Tuning a minibinder against phosphoribosyl-AMP cyclohydrolase

A site that mixes polar loops with exposed nonpolar side chains poses two problems at once: a binder has to cover the greasy surface while replacing the hydrogen bonds that buried polar groups would have made with water. The site here, on phosphoribosyl-AMP cyclohydrolase from Chlorobaculum parvum, was of this kind, with serines, arginines and a histidine interspersed among valines and aromatic rings.

Target sequence: MSENQDTQKSFLETVKFDDRGLVPAIVQDHETGKVLMMAWMNLESLKMTLEKKKACYWSRSRNKLWLKGESSGNMQDVHDIMIDCDGDTLLLKVSQKGGACHVGYHSCFYRKTTDGEQMEICDTLMFDPEEVYGKKS

Starting minibinder, 88 residues: GFKSEEELEEYFKKKLRKAAKEMALEMKEEGISFEKAKRKMYILMAELENFYYKNGLKHLVEDTHEFFSQLFEFGIAEMKKFLKELNQ

Predicted complex (target, then binder):
């Protein structure tokens, strides 16, 4: 009997989904440790992620699978899936192509506050906007 | 204005479809790269998100990140579709 088969079955049984069948997933750059985004997974998207080694989330608003970067190419190769101590949060360690953020930052966590009043940009765009519109090349 | 997430989504999709067609034409006729067109899409996404917050539309949408992430992918998919049509 394969210990790897029992471990994988045990992992999925360990995950504690909420009342909607969902679990939050924190997404972290495997190499740098930078937190990139958060999303939600259900059992189907988690199984697809394990099968494809590509991050696939569940879209709560569209009730369907969300393969990250399917059209854009900004995909996330999954190295590890970690689970928290009570089983209700996942941590995905990924190698990401391009930006996690829909506006082009490497991380969705590109704004910060220290005082709770003012916010500042704390990440860089993956592109220069002046180069995009200033010249055709 | 808007009464639902679905109505807002269709409004943004209409803008994205128009922009995607223009970007596909630029790729075909002016030779801009896919990566440059994708960057233009990012800038449009920032404009749409600014409109969304400026007009107090957050209450219509369950998850802002999912909403705009899916719209970005839609815009790119439309651009690729129009480019394929132009090459036929």
């Amino acid at each position: 009997m394969s210990e790897n088969q029992d471990t994988q079955k045990s992992f999925l049984e360990t995950v504690k989904f909420d009342d909607r069948g969902l679990v939050p997933a924190i997404v972290q750059d495997h190499e740098t440790g930078k937190v990139l985004m958060m999303a939600w997974m259900n059992l189907e998207s988690l199984k697809m992620t394990l099968e494809k080694k590509k991050a696939c989330y569940w879209s709560r608003s569209r009730n369907k699978l969300w393969l990250k970067g399917e059209s854009s190419g900004n995909m996330q190769d999954v190295h590890d899936i970690m689970i928290d101590c009570d089983g209700d949060t996942l941590l995905l360690k990924v190698s990401q192509k391009g930006g996690a953020c829909h506006v082009g930052y490497h991380s969705c966590f590109y704004r910060k506050t220290t005082d709770g009043e003012q916010m500042e940009i704390c990440d860089t765009l993956m592109f220069d906007p002046e180069e995009v519109y200033g010249k055709k090349s | 204005g808007f009464k639902s997430e679905e109505e807002l989504e269709e409004y943004f999709k209409k803008k994205l479809r128009k922009a995607a067609k223009e970007m596909a034409l630029e790729m075909k006729e002016e030779g801009i790269s896919f990566e440059k067109a994708k960057r233009k899409m990012y800038i449009l996404m920032a404009e749409l998100e600014n409109f969304y917050y400026k007009n107090g539309l957050k209450h219509l949408v369950e998850d802002t990140h999912e909403f705009f992430s899916q719209l970005f992918e839609f815009g790119i998919a439309e651009m690729k579709k129009f480019l394929k049509e132009l090459n036929q």

All structures and outcomes came from computational prediction, and none was confirmed by experiment.

The binder met the target mainly through its second and third helices. Helix 2 lay against the target's His102, Val103 and a nonpolar patch including Phe127, Val132 and Tyr133. Helix 3 ran past the target's Trp66, reaching from Ser59 to Ser72. Each design below was made from the parent sequence, meaning the best one so far, and compared with it. Mutations always refer to the binder.

1. Ala46→Tyr + Asp63→Met was predicted to leave binding about the same, and the parent sequence was kept. On helix 2, tyrosine rested against the target's Val103 as alanine had. Methionine, in the loop before helix 3, exchanged a salt bridge to the target's Arg60 for packing against Arg60 and Ser61, perhaps an even trade.

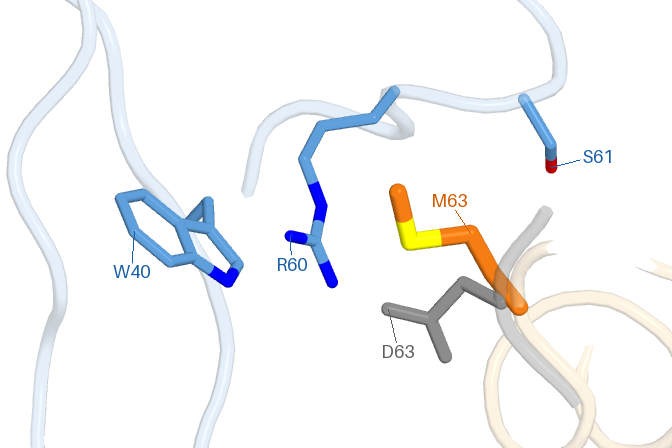
Asp63→Met is shown near Trp40, Arg60 and Ser61, with the old side chain gray, the new one orange and these target residues blue. Here and below, any dashes link polar atoms that lie close in one sampled model; a bond that most other predictions lack is treated as absent in the text.

2. Arg39→Lys + Lys40→Glu + Gln70→Glu was predicted to diminish binding and was dropped. On helix 2, Lys39 preserved the contacts with the target's Phe127 and Val132, but Glu40 gave up packing and a backbone hydrogen bond with Tyr133, pairing instead with the target's Lys136. On helix 3, Glu70 lost touch with the target's Trp66. The new charge pairing apparently could not replace the aromatic contacts.

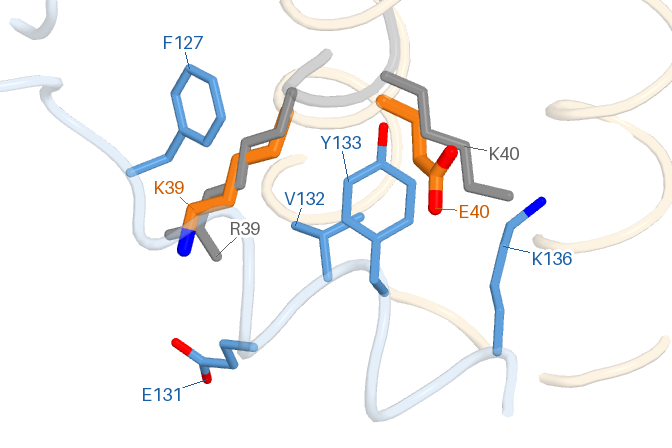
Arg39→Lys + Lys40→Glu is shown beside the target's Phe127, Val132, Tyr133 and Lys136.

3. Glu9→Asp + Glu30→Lys + Glu62→Asp made no appreciable difference to predicted binding and was not retained. On helix 1, Asp9 still formed a salt bridge with the target's Arg62, and position 30 had no stable partner before or after. Loop residue 62 switched its salt bridge from the target's Arg20 to Arg60, so both shorter acids still found an arginine.

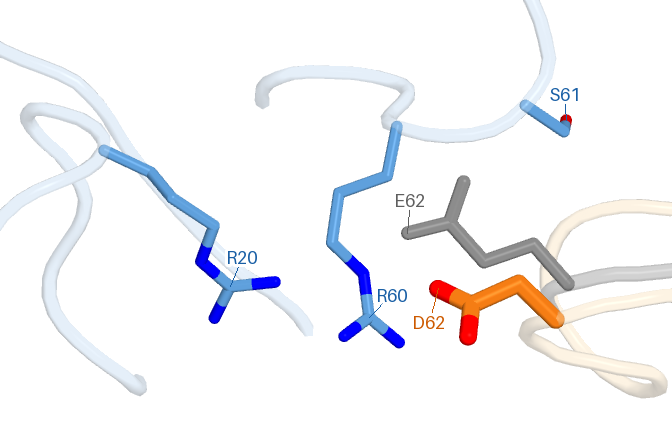
Glu62→Asp appears with the target's Arg20, Arg60 and Ser61.

4. The design with Arg39→Lys + Tyr42→Ser was expected to bind about as well as the parent sequence, which stayed. Tyr42, on helix 2, had hydrogen-bonded to the target's Asn74 and covered His102, Val103, Gly104 and Phe127. Serine kept the Val103 and Phe127 contacts and bonded to the His102 backbone, which may have offset the missing ring. The binder's Lys39 again packed as arginine had.

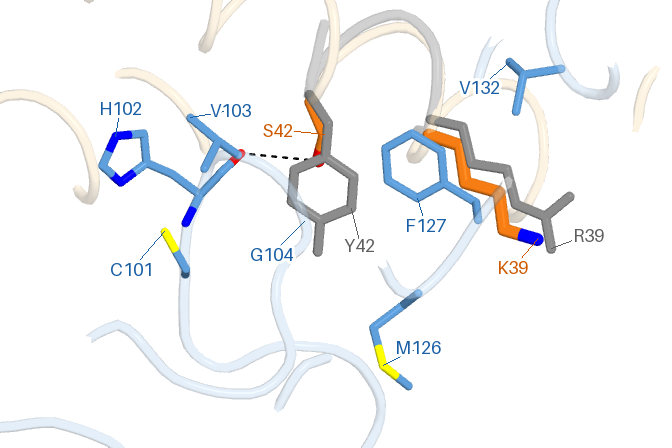
Arg39→Lys + Tyr42→Ser is drawn with the target's His102, Val103, Phe127 and Val132.

5. With Lys36→Glu + Lys40→Glu + Gln70→Glu, the binder was predicted to bind more weakly, and the design was discarded. Glu36 still touched the target's Val132, while Glu40 and Glu70 gained salt bridges to the target's Lys136 and Lys64, respectively. However, the binder's Ile43 left the target's Phe127 and Val132, and Glu70 left Trp66. Exposed salt bridges compete with water and may have been worth less than that packing.

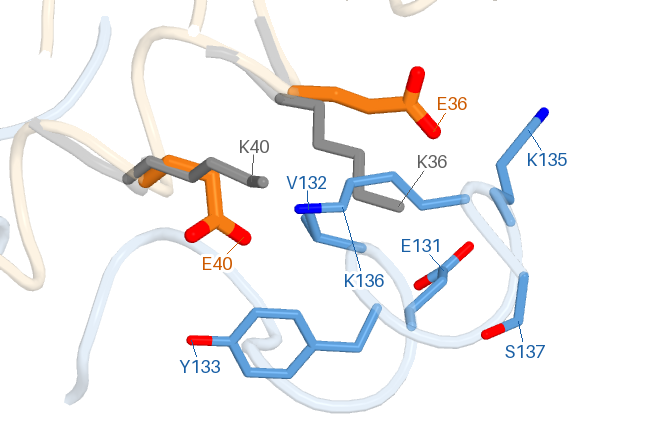
Lys36→Glu + Lys40→Glu is shown near the target's Val132, Tyr133, Lys135 and Lys136.

6. Glu73→Asp was expected to give a far weaker binder and was rejected. From helix 3, glutamate had nestled against the target's Gly69, Ser71 and Ser72, hydrogen-bonding to the serine backbones and the Ser72 side chain. Aspartate lost this network and bonded to the target's Trp66 instead. The charge was unchanged, so the likely cause was reach: aspartate is one methylene shorter.

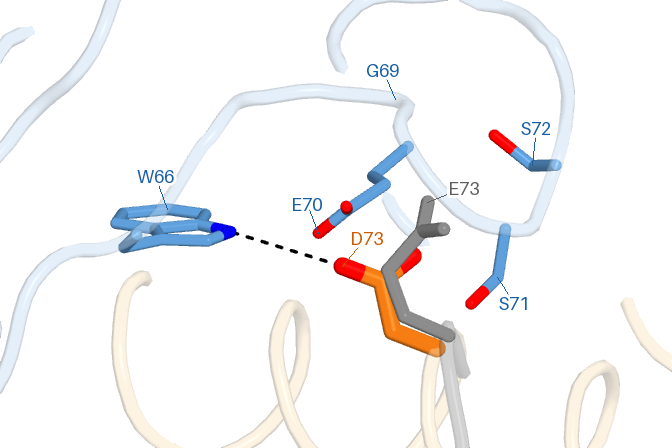
Glu73→Asp appears with the target's Trp66, Gly69, Ser71 and Ser72.

7. Glu49→Asp + Tyr52→Phe was predicted to boost binding, and this design became the parent sequence. On helix 2, Asp49 kept the hydrogen bond to the target's His102 while its packing shifted from His102 to Val103. Position 52, further along the helix, had no lasting target contact with either ring. The shorter acid may have fitted better, but neither mutation was tested alone.

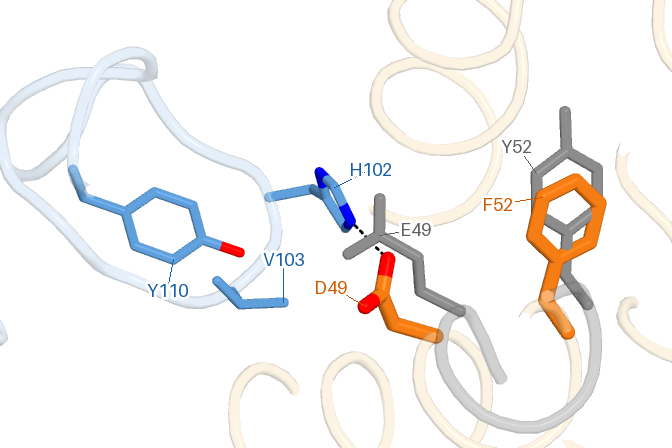
Glu49→Asp + Tyr52→Phe is shown with the target's His102, Val103 and Tyr110.

8. Arg39→Ile left predicted binding essentially unchanged and was not adopted. Isoleucine lay against the target's Phe127 and Val132, as arginine and lysine had, although the binder's Ile43 slipped off Phe127. This suggested that position 39 contributed through the carbon portion of its side chain and did not need a charge.

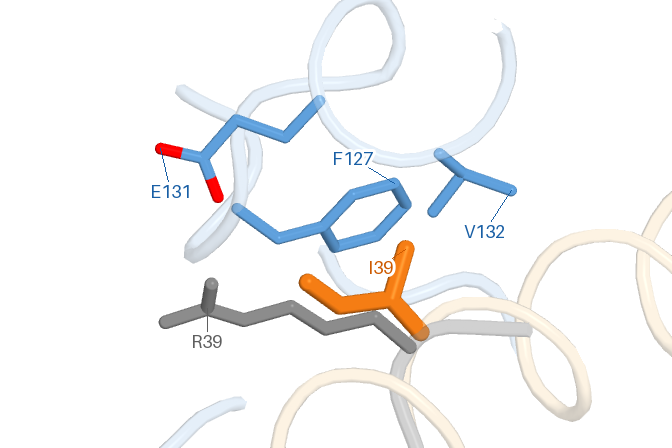
Arg39→Ile is drawn beside the target's Phe127, Glu131 and Val132.

9. Lys3→Ser + Gln70→Gly + Glu73→Asp was expected to make a weaker binder and was set aside. Position 3 made no stable target contact either way. Glycine lost the hydrogen bond that Gln70 made to the target's Ser59 in this parent sequence, and only grazed Arg62. Asp73 again abandoned the target's Ser71 and Ser72 for Trp66, probably accounting for much of the loss, given design 6.

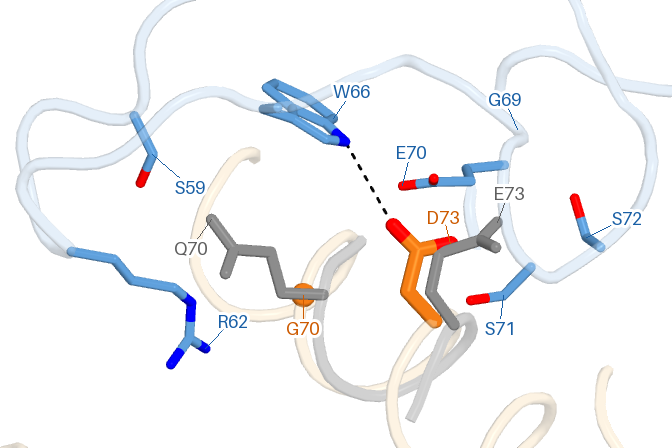
Gln70→Gly + Glu73→Asp appears with the target's Ser59, Arg62, Trp66, Ser71 and Ser72.

10. Ser69→His + Gln70→Ser + Glu73→Ser was predicted to diminish binding sharply, so the parent sequence stood. On helix 3, His69 kept its contact with the target's Trp66 and added Cys101 and a hydrogen bond to the Ala100 backbone. But Ser70 no longer bonded to the target's Ser59, and Ser73 scarcely reached the target's Ser71. The additions apparently could not make up for the glutamate's lost network.

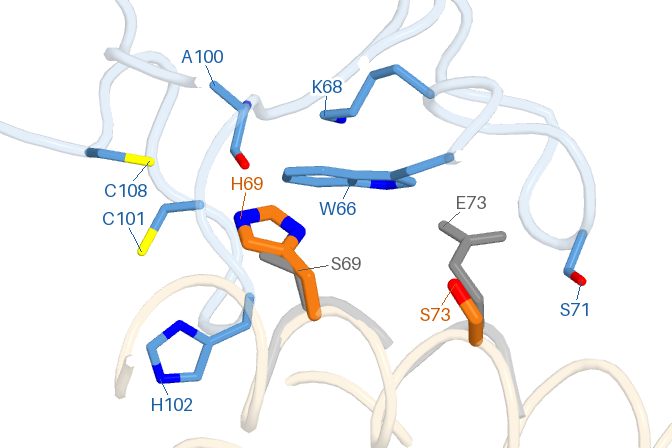
Ser69→His + Glu73→Ser is shown among the target's Trp66, Ser71, Ala100 and Cys101.

11. Ala46→Leu had little effect on predicted binding and was not kept. Leucine touched only the target's Val103, like alanine and tyrosine before it, so extra bulk seemed to find nothing more to cover. New contacts from the binder's Glu30 and Ile32 to the target's Lys136 brought no evident benefit.

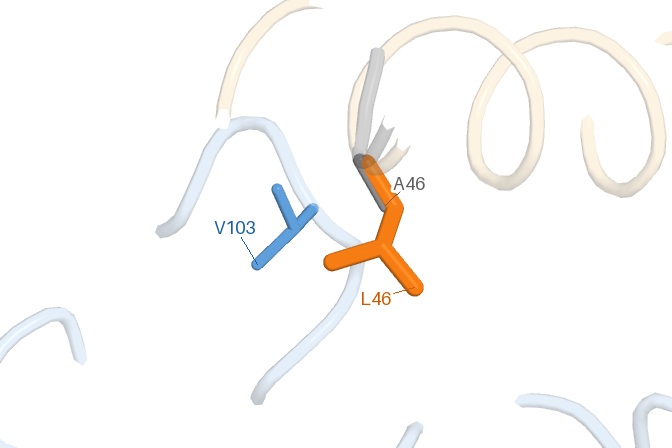
Ala46→Leu is drawn next to the target's Val103.

12. The design carrying Tyr42→Val + Asp49→Tyr + Asp63→Trp was predicted to bind more weakly and was dropped. Val42 lost the target's Asn74, His102 and Gly104. Tyr49 packed against the target's His102 and Val103 but hydrogen-bonded to Arg111 instead of His102. Trp63 replaced the salt bridge to the target's Arg60 with packing, and the binder's Glu66 lost bonds to the target's Ser59 and Ser61. Any of these lost polar contacts could have contributed.

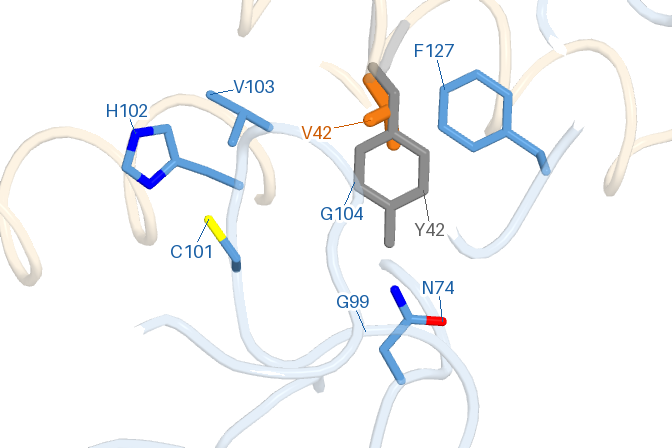
Tyr42→Val appears with the target's Asn74, His102, Val103, Gly104 and Phe127.

13. His65→Met + Gln70→Val probably diminished predicted binding and was not carried forward. On helix 3, methionine lay against the target's Met37 and Trp66 just as histidine had. Valine still touched the target's Arg62, but its side chain could not hydrogen-bond to Ser59, a plausible though unisolated cause.

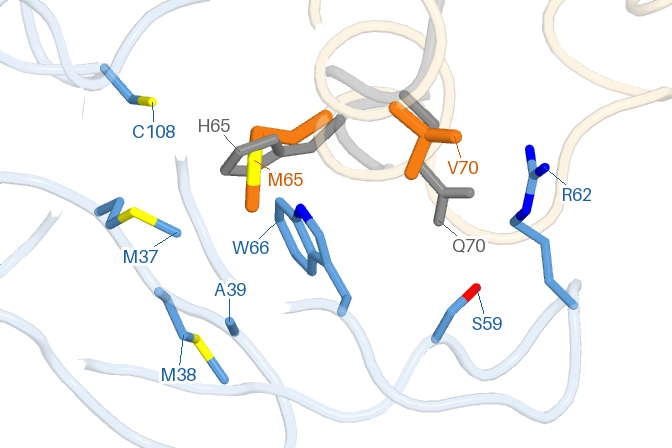
His65→Met + Gln70→Val is shown with the target's Met37, Ser59, Arg62 and Trp66.

14. Met23→Phe + Lys36→Leu + Arg39→Gln was expected to yield a stronger binder, and it became the parent sequence. Phe23, on helix 1, brushed the target's Tyr133, where methionine had made no stable contact. Leu36 kept the contact with the target's Val132, and Gln39 those with Phe127 and Val132, while the binder's His65 regained the target's Cys108. Uncharged side chains may have suited the nonpolar patch, although no single mutation could be credited.

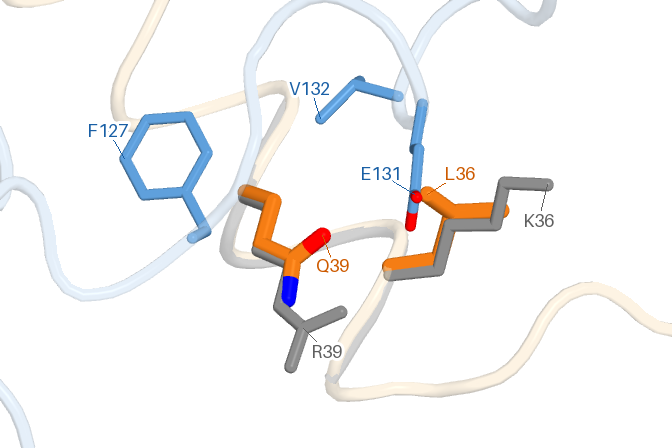
Lys36→Leu + Arg39→Gln is drawn beside the target's Phe127, Glu131 and Val132.

15. Lys3→Ser, now alone, was predicted to bind much like the parent sequence and was not retained. Neither side chain engaged the target from this loop near the amino terminus, suggesting that the mutation had been a bystander in design 9.

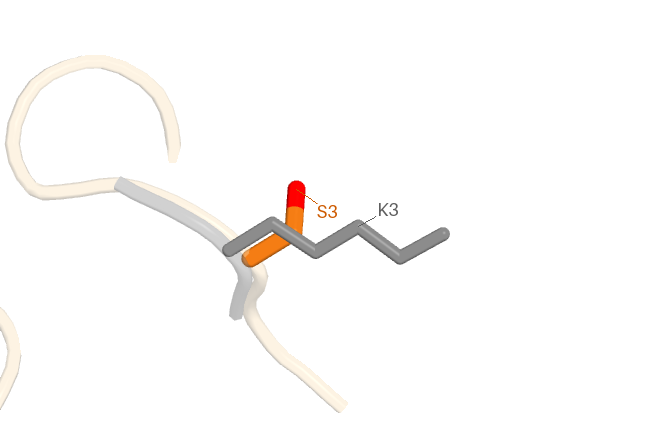
Lys3→Ser is shown with no target residue near enough to draw.

16. With Asn50→Glu, expected binding stayed about level, and the parent sequence remained. This helix 2 position had no consistent target partner in either form. Elsewhere, the binder's Glu66 gained a salt bridge to the target's Arg62 while its His65 lost packing against the target's Met37 and Cys108, shifts that may have cancelled.

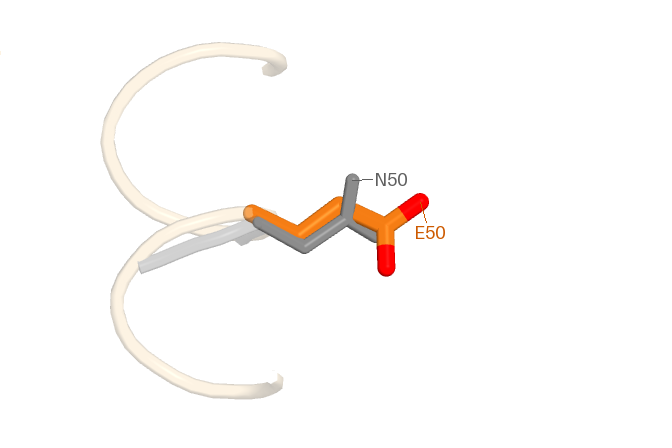
Asn50→Glu appears without any target residue in drawing range.

17. Asp49→Lys + Glu66→Tyr + Phe68→Leu was predicted to diminish binding and was rejected. Lys49 still hydrogen-bonded to the target's His102, adding Tyr110, and Leu68 still touched that histidine. On helix 3, Tyr66 packed against the target's Ser59, Arg62 and Trp66 but lost glutamate's hydrogen bonds to Ser59, Ser61 and the Arg60 backbone. Removing a carboxylate from this donor-rich stretch was a likely cost, though it was not tested separately.

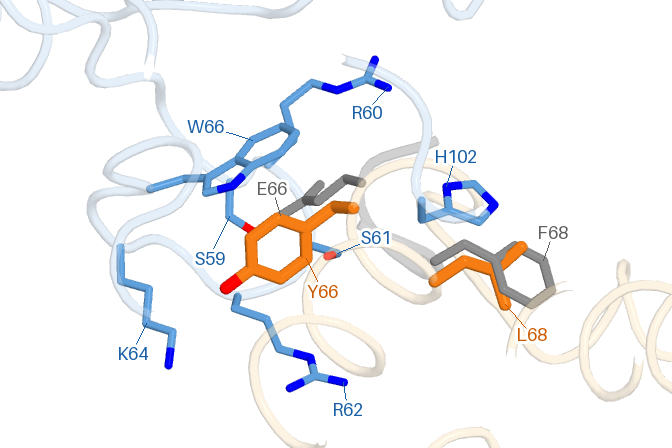
Glu66→Tyr + Phe68→Leu is shown with the target's Ser59, Arg60, Ser61, Arg62, Trp66 and His102.

18. The Met41→Phe design was predicted to bind slightly more tightly and became the parent sequence. Neither residue at this helix 2 position made lasting contact with the target, so direct contacts did not explain the gain. The binder's Phe34 newly touched the target's Ser72, possibly reflecting a small adjustment within the binder.

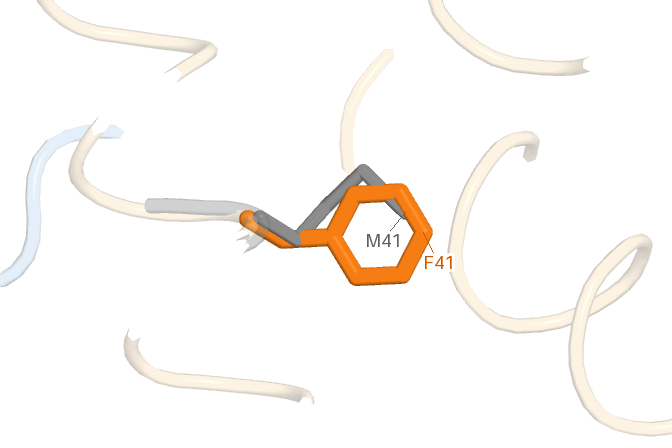
Met41→Phe is drawn with no target residue close enough to include.

19. Glu9→Met + Lys38→Ser was expected to produce a weaker binder and was discarded. Met9 lost the salt bridge to the target's Arg62 and barely reached it. On helix 2, Lys38 had hydrogen-bonded to the target's Asn74 and the Ser72 backbone, whereas serine held on to neither. Either loss, or both, could have been responsible.

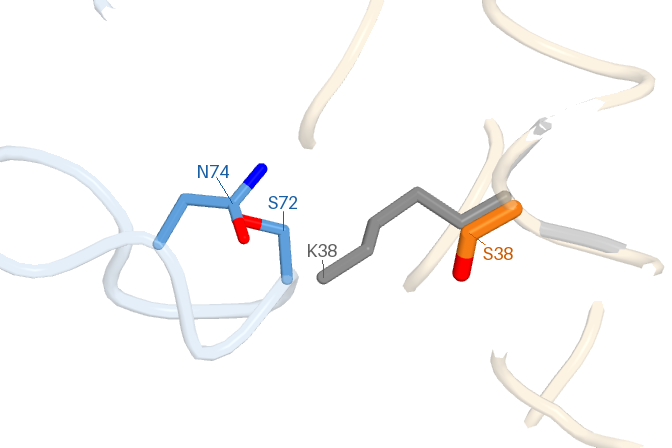
Lys38→Ser appears beside the target's Ser72 and Asn74.

The best design overall was design 18, which carried Met23→Phe + Lys36→Leu + Arg39→Gln + Met41→Phe + Glu49→Asp + Tyr52→Phe. It was predicted to bind far more tightly than the starting minibinder, and its interface was modelled with confidence.

Final sequence: GFKSEEELEEYFKKKLRKAAKEFALEMKEEGISFELAKQKFYILMAELDNFFYKNGLKHLVEDTHEFFSQLFEFGIAEMKKFLKELNQ

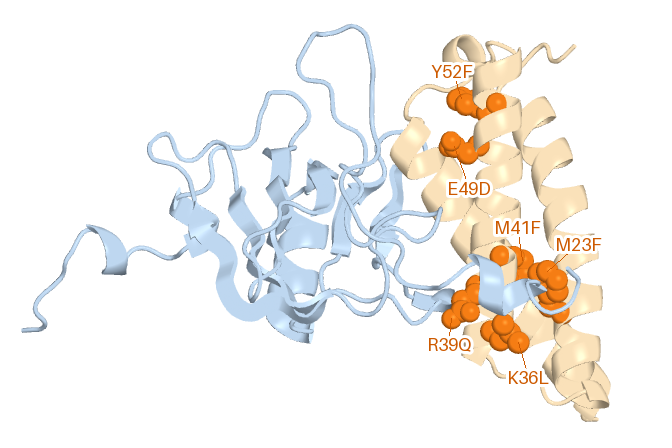
The whole final complex is shown with the target pale blue, the binder pale orange and the side chains that differ from the start as orange spheres.

The predictions favored a binder whose polar side chains reached the target's serines and backbone. The clearest case was glutamate at position 73, against the target's Ser71 and Ser72, where even aspartate was very costly. Evidence from combined mutations also supported keeping Glu66 and Gln70 near the target's Ser59, Lys38 at the target's Asn74, and an acid at position 9 opposite the target's Arg62. Aspartate at 49, bonded to the target's His102, was favored together with Phe52.

Over the target's Phe127, Val132 and Tyr133, the predictions favored Phe23, Leu36 and Gln39 as a set, with the binder's Lys40 and Ile43 left in place, while Phe41 added a little without direct contact. Binder positions 39 and 46 accepted varied side chains, and 42 tolerated serine in place of tyrosine. The changes to avoid were shortening Glu73, placing glutamates at 40 and 70 together, and giving up established hydrogen-bond networks or packing for extra bulk or peripheral salt bridges.